User: The target is a DUF7508 domain-containing protein from Nitrososphaerota.

Target sequence: MNSTESGESWSQWLDFDKSNVSSIPECAGVFGMHASMKILFIGSTQNLRNSLLESLSTPCRDKAKRFRYMITESPDEVKAQILKEYIEKHDGKLPLCMERI

Starting minibinder: SPEMARVLAELQRMIRALMAEKDPKKRKAKLEAIRKKLEEAAKSPEGLAVIKELALEFESPILYNQPELAEVFRKYYDQ

Co-folded model of the target and the binder:
Amino acid sequence: MNSTESGESWSQWLDFDKSNVSSIPECAGVFGMHASMKILFIGSTQNLRNSLLESLSTPCRDKAKRFRYMITESPDEVKAQILKEYIEKHDGKLPLCMERI
Amino acid sequence: SPEMARVLAELQRMIRALMAEKDPKKRKAKLEAIRKKLEEAAKSPEGLAVIKELALEFESPILYNQPELAEVFRKYYDQ
Repeated sequence: MNSTESGESWSQWLDFDKSNVSSIPECAGVFGMHASMKILFIGSTQNLRNSLLESLSTPCRDKAKRFRYMITESPDEVKAQILKEYIEKHDGKLPLCMERI
Repeated sequence: SPEMARVLAELQRMIRALMAEKDPKKRKAKLEAIRKKLEEAAKSPEGLAVIKELALEFESPILYNQPELAEVFRKYYDQ
């Protein structure tokens, strides 16, 4: 899903580093993270910048190489829709950093 | 180079054809053809650059919906 019915859309994928993350607005939204063409995490938050900054030092998520985000006033609902689609296409599996150990 | 431009265009067509293919047997055959063509291209630095350009071009359309194709590209990211 590249955008919602209300017109919210994904940013381009960006390199996952402190410089790029520090430029992200402090808005509610969803974010996705990948390394080497494998999705690691899909998250929702009331503050995109703070959550992505925290992810730089969070085990598993700190292995991401690329991220993208979508600003939305309904982050939990949008995340649920994105995650449902992901799970349907990936044989019922969650992204790697969202699996329980 | 003109050779690498032809390789890029052919791979773009093959990837789009795979993404549109519904038949599981035909999808498998198309995926294997892409795998082989990437392996041949990877023999040169210019071909590796083409592969990385393709991976970036298709990053958005395949990551959530085309796991088999994403797997084919994965080995060229971490080399």

All structures and binding effects discussed here are computed predictions, not laboratory measurements.

For the first trial, can I make the binder replacements Arg74Thr/Tyr77Gln without expecting to lose binding?

Reply: No, predicted binding drops, so the starting design remains the current lead. Binder Arg74 in helix 4 rests against target Ser36 and Lys38, and binder Tyr77, in the following loop, against target Ser36 and Met37. The variant cannot be placed reliably on the target. Its smaller side chains may fail to cover this patch, though neither replacement is tested alone.

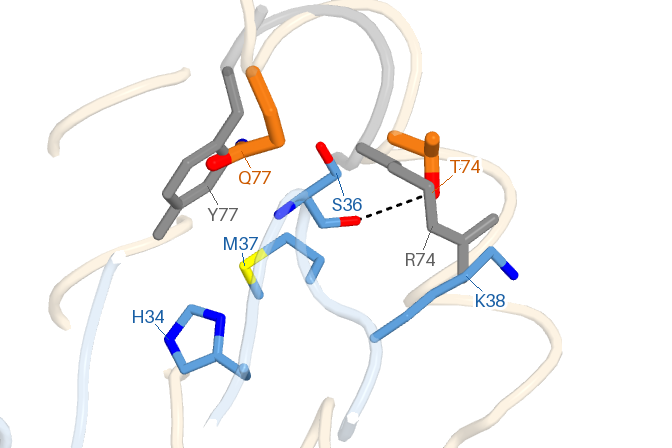
Arg74Thr/Tyr77Gln near target Ser36, Met37 and Lys38, with old side chains gray, new ones orange and target residues blue. Throughout, dashed lines are the polar contacts of just the one model drawn; the discussion ignores those that don't recur across predictions.

User: Does the Tyr64Phe variant retain less predicted affinity than the current lead?

Reply: No, it is predicted to hold more, and it becomes the current lead. With or without its hydroxyl, this helix 3 ring touches target Trp13, Ile39, Ile42, Arg68, Ile82 and Tyr86. That largely hydrophobic pocket plausibly suits the less polar phenylalanine. Binder Asn65 also gains a hydrogen bond to target Lys89.

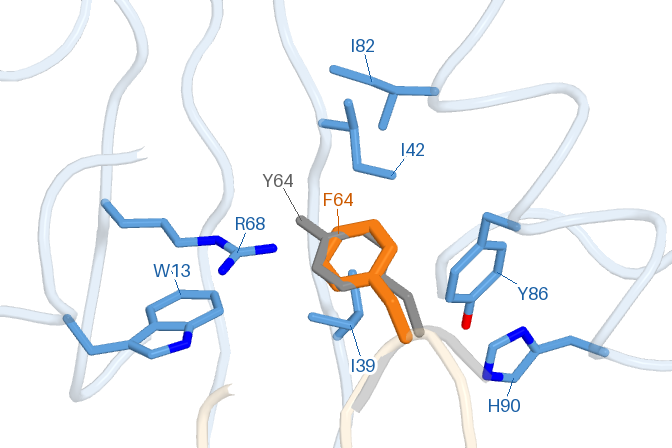
Tyr64Phe among target Trp13, Ile39, Ile42, Arg68, Ile82 and Tyr86.

User: Is predicted binding better after Ala55Glu/Glu59Gln, or not?

Reply: It is predicted to be worse, so both helix 3 replacements are dropped. Binder Ala55 only grazes target Met37, whereas Glu55 lies against it and forms a salt bridge with target Arg66. Binder Gln59 trades the old glutamate's salt bridge to Arg66 for a hydrogen bond. Binder Ser60 gains hydrogen bonds to target Trp13 and Arg68, but binder Phe64 loses target Ile82, and the bond to target Lys89 disappears. These mixed changes single out no cause.

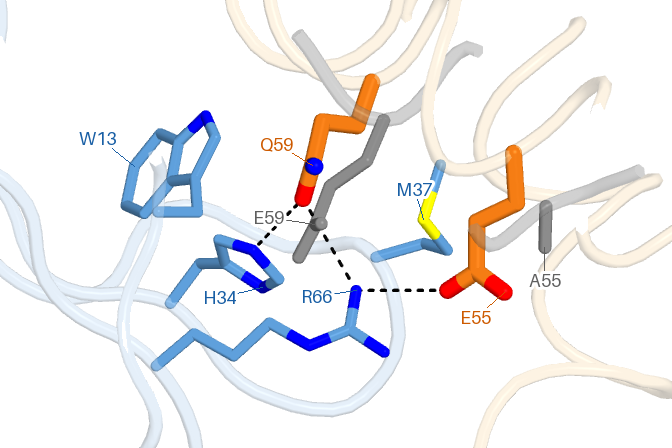
Ala55Glu/Glu59Gln beside target Trp13, His34, Met37 and Arg66.

User: Would Glu59Arg/Pro61Glu be preferred over the current lead for engaging the target?

Reply: Yes, it is predicted to bind far better, and both replacements carry forward. In helix 3, binder Arg59 still touches target Trp13, but gives up the glutamate's contacts with target His34 and puts a like charge near target Arg66, formerly a salt bridge partner. Binder position 61 has no consistent contact before or after.

Elsewhere, binder Ser60 gains hydrogen bonds to target Trp13 and Arg68, and binder Arg74 shifts from target Lys38 to Ser36. Removing proline may let the helix settle differently. However, the same Ser60 bonds appear in the previous trial, so the contacts do not fully explain the gain.

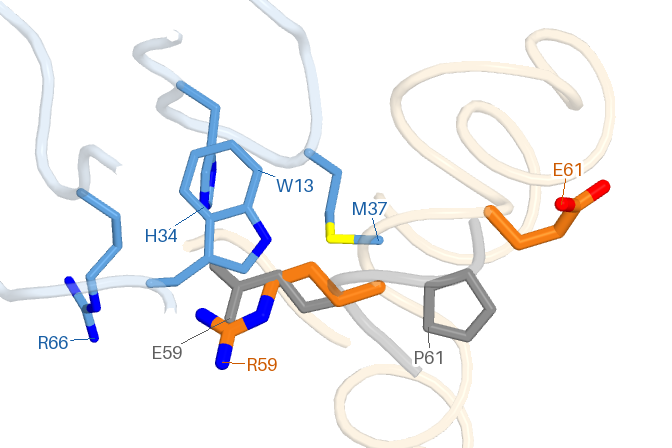
Glu59Arg/Pro61Glu with target Trp13, His34, Met37 and Arg66.

User: Claim: Ala70Tyr is a better predicted binder than the current lead. Agree or disagree?

Reply: Disagree; modelled binding is far worse, and alanine stays. Binder Ala70 in helix 4 just brushes target Met37, and with tyrosine no dependable bound arrangement emerges. There is probably too little room for a large ring.

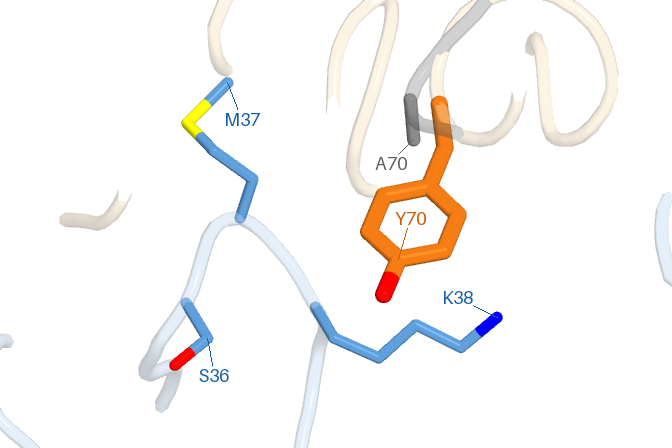
Ala70Tyr near target Ser36, Met37 and Lys38.

User: Can I order Arg59Glu/Ser60Thr without expecting weaker binding?

Reply: No, binding is expected to drop, so the current lead stands. Binder Glu59 recovers its hydrogen bond to target His34 and its salt bridge with target Arg66. Binder Thr60 keeps serine's bond to target Trp13 but loses the one to Arg68, while the binder's terminal Gln79 loses hydrogen bonds to target Ser36, Met37 and Arg66. Those losses may outweigh the restored charge pair.

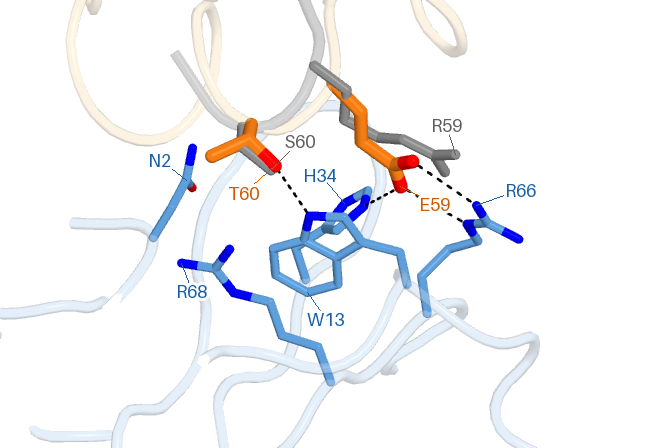
Arg59Glu/Ser60Thr beside target Trp13, His34, Arg66 and Arg68.

User: Does Leu63His retain less computed affinity than the current lead?

Reply: Yes, it is predicted to retain far less, and leucine stays. Binder Leu63 in helix 3 nestles among target Trp13, His34, Met37, Lys38 and Ile39. The histidine variant has no trustworthy placement, suggesting that a polar ring is a poor substitute for leucine's hydrophobic packing.

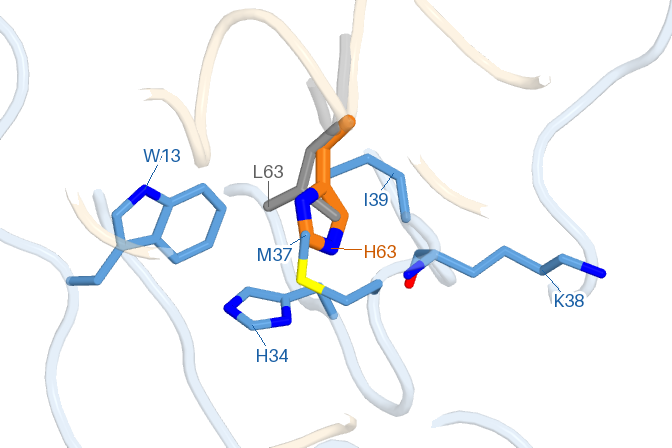
Leu63His overlaid on the earlier design's pose, with target Trp13, His34, Met37, Lys38 and Ile39.

User: Is modelled binding better after Leu18Lys/Phe64Leu, or not?

Reply: Not better; it is predicted to be about the same, and neither replacement is kept. Binder position 18 in helix 1 makes no lasting target contact in either form. Binder Phe64 touches target Trp13, Ile39, Ile42 and Arg68, while Leu64 reaches only Ile39. The contacts do not explain why this loss is tolerated.

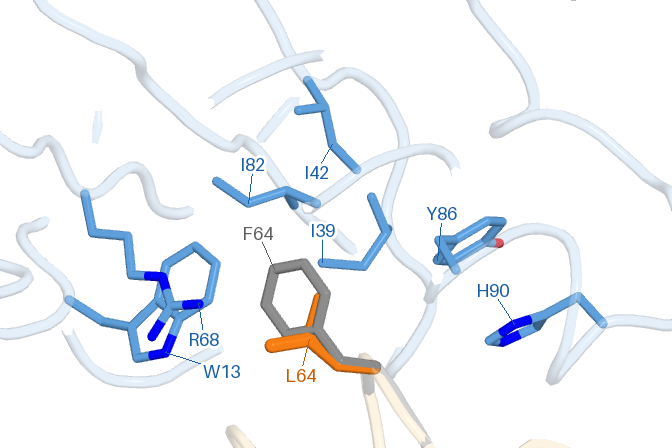
Phe64Leu among target Trp13, Ile39, Ile42 and Arg68.

User: Would Ala55Tyr be preferred over the current lead for engaging the target?

Reply: No, the current lead is predicted to bind far better and is retained. Tyrosine makes fuller contact with target Met37 than alanine does, but binder Ile62 loses its packing there. Binder Arg74 also loses contact with target Ser36 and its hydrogen bond to the Met37 backbone. The added bulk seems to displace other residues from this target loop.

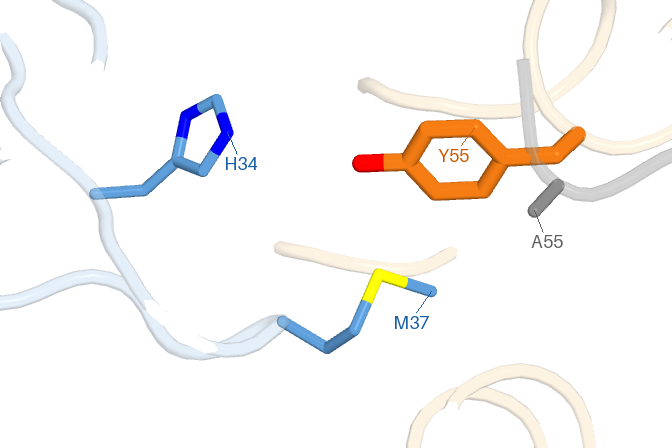
Ala55Tyr beside target His34 and Met37.

User: Claim: Ala70Asn binds better than the current lead in the predictions. Agree or disagree?

Reply: Disagree; predicted binding is far worse, and the replacement is dropped. Where alanine hardly reaches target Met37, binder Asn70 forms a hydrogen bond to its backbone. Binder Arg74 loses its own bond to that backbone and moves from target Ser36 to Lys38, and binder Asp78 loses its bond to target Ser36. Together with the tyrosine result, this suggests that position 70 needs to stay small.

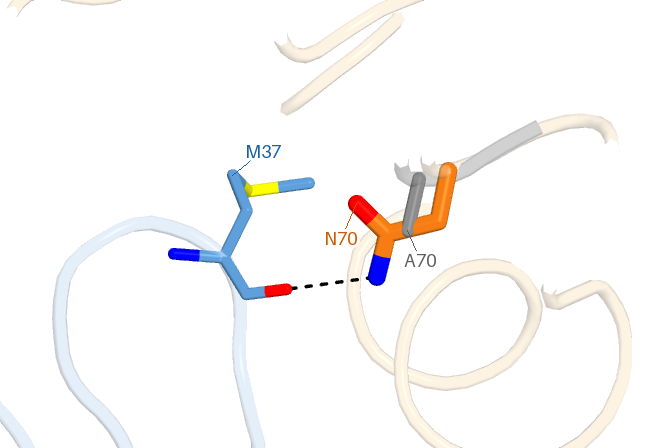
Ala70Asn next to target Met37.

User: Can I order Phe64Ile and expect binding to hold up?

Reply: No, predicted binding falls, so phenylalanine stays. Binder Ile64 keeps target Ile39 and adds a backbone hydrogen bond to target His90, but loses target Trp13, Ile42 and Arg68. Leucine loses the same packing without an evident cost, albeit alongside Leu18Lys. Isoleucine's branching near the backbone may therefore matter, perhaps fitting this helix or pocket less well.

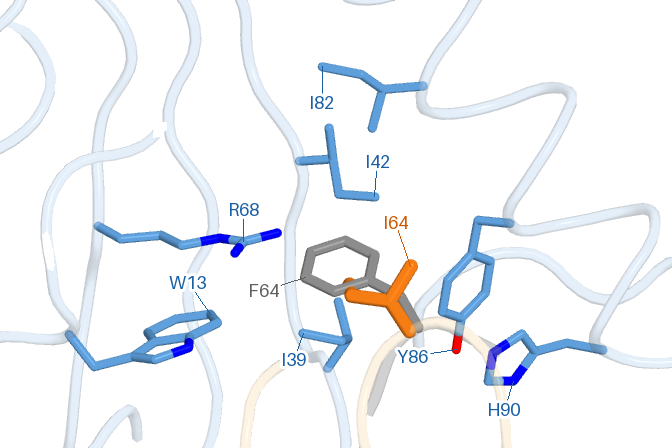
Phe64Ile with target Trp13, Ile39, Ile42, Arg68 and His90.

User: Does Ser60Asp retain less predicted affinity than the current lead?

Reply: No, it is predicted to hold more, and it becomes the current lead. Binder Asp60 in helix 3 keeps the hydrogen bond to target Trp13 and turns serine's hydrogen bond with target Arg68 into a salt bridge. This charge pairing plausibly outweighs the bonds that binder Arg74 and Gln79 lose to the backbone of target Met37.

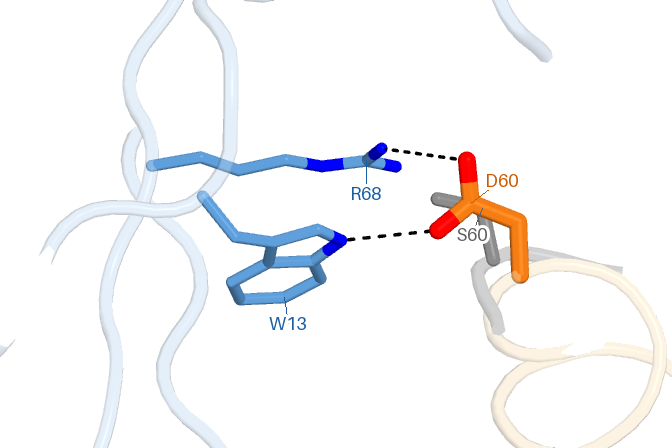
Ser60Asp beside target Trp13 and Arg68.

User: Is computed binding better after Lys75Gln, or not?

Reply: Not better; the prediction is essentially unchanged, and lysine stays. Neither side chain at this helix 4 position engages the target consistently, which probably explains the indifference.

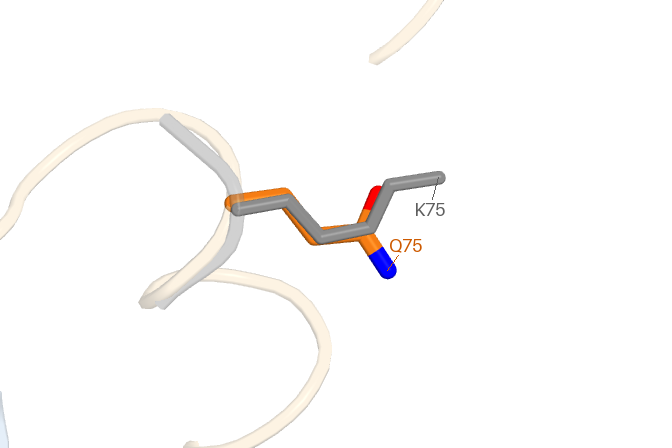
Lys75Gln, with no target residue near enough to be drawn.

User: Would Asn65Glu/Gln79Trp be preferred over the current lead for engaging the target?

Reply: No, the current lead is expected to bind better and remains in place. Binder position 65 in helix 3 only skims target Lys89 and His90 either way, so glutamate gains no salt bridge. At the binder's tail, Trp79 keeps the backbone hydrogen bond with target Ser36 and adds packing against target His34 and Met37. These contacts leave the decline unexplained.

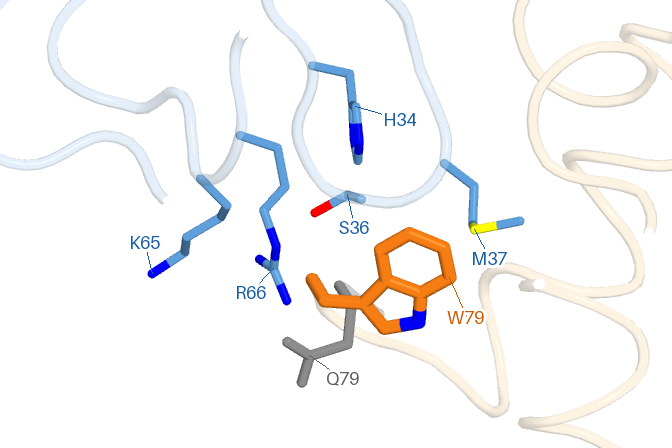
Gln79Trp near target His34, Ser36, Met37 and Arg66.

User: Claim: with binder Asp60 now present, Phe64Ile is a better predicted binder than the current lead. Agree or disagree?

Reply: Disagree; this time modelled binding is far worse, and phenylalanine is kept. Its ring touches target Trp13, Ile39 and Arg68, while isoleucine holds only Ile39. New contacts between binder Arg74 and target Met37 apparently do not compensate. Asp60 also engages target Trp13 and Arg68, so the ring may help support that arrangement.

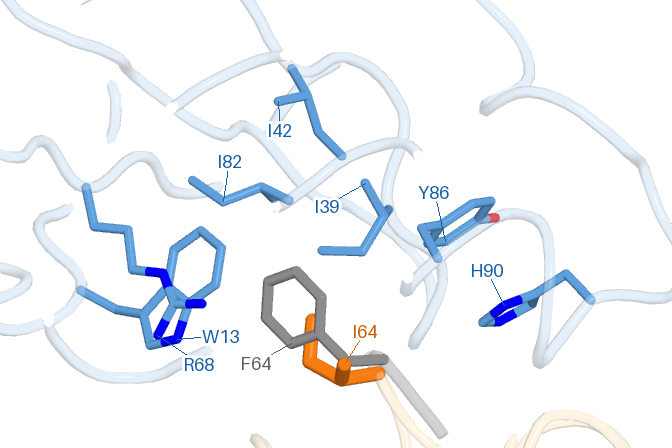
Phe64Ile among target Trp13, Ile39, Ile42 and Arg68.

User: Can I order Leu63Gln/Pro67Ser without worrying about predicted binding?

Reply: No, binding is predicted to drop sharply, and neither replacement is kept. Binder Leu63 fills the site around target Trp13, Met37 and Ile39, and binder Pro67 in helix 4 leans on target His90. The variant finds no convincing bound position. As with histidine, polarity at position 63 is a likely cause, although Pro67Ser may contribute.

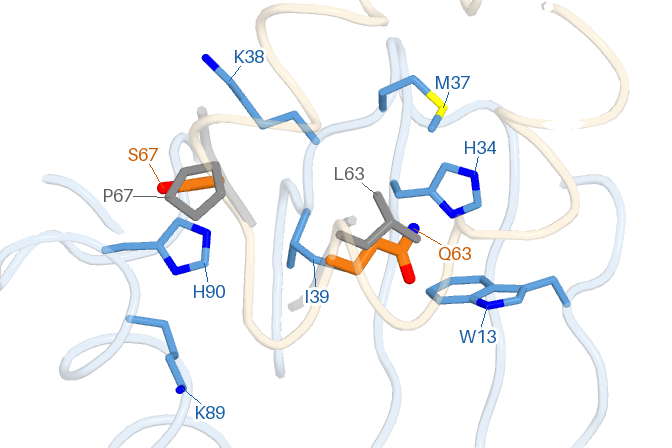
Leu63Gln/Pro67Ser overlaid on the earlier design's pose, with target Trp13, His34, Met37, Ile39 and His90.

User: Which design is best overall, and what does this target want?

Reply: The best carries Glu59Arg/Ser60Asp/Pro61Glu/Tyr64Phe and is predicted to bind far better than the start, with a confidently modelled interface.

Final sequence: SPEMARVLAELQRMIRALMAEKDPKKRKAKLEAIRKKLEEAAKSPEGLAVIKELALEFRDEILFNQPELAEVFRKYYDQ

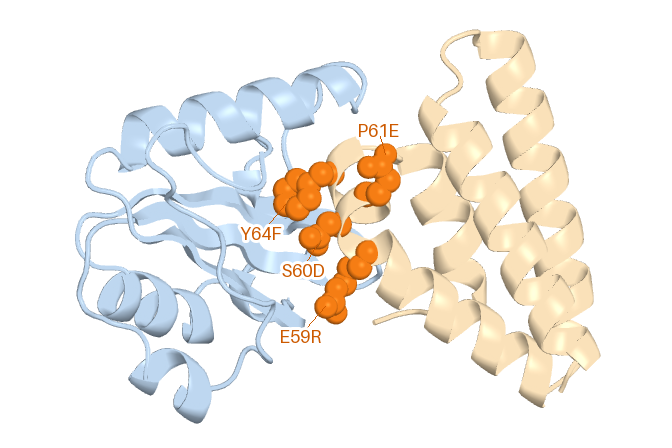
The final complex, with the target pale blue, the binder pale orange and side chains that differ from the start as orange spheres.

The predictions favor a hydrophobic center on binder helix 3: Ile62 against target Met37, Leu63 among target Trp13, His34, Met37, Lys38 and Ile39, and Phe64 against target Trp13, Ile39 and Arg68. Beside it, they favor aspartate at binder position 60 to pair with target Arg68. Binder Arg59 and Glu61 are favored as a pair, with their separate roles unresolved.

Around that center, binder Pro67 meets target His90, while binder Arg74, Tyr77, Asp78 and the Gln79 backbone hold the target's Ser36 and Met37 loop. Alanine is favored at binder positions 55 and 70, where larger residues can add a contact while disrupting others.

The predictions argue against that extra bulk, polar residues at binder position 63, isoleucine at 64, and shrinking 74 and 77 together.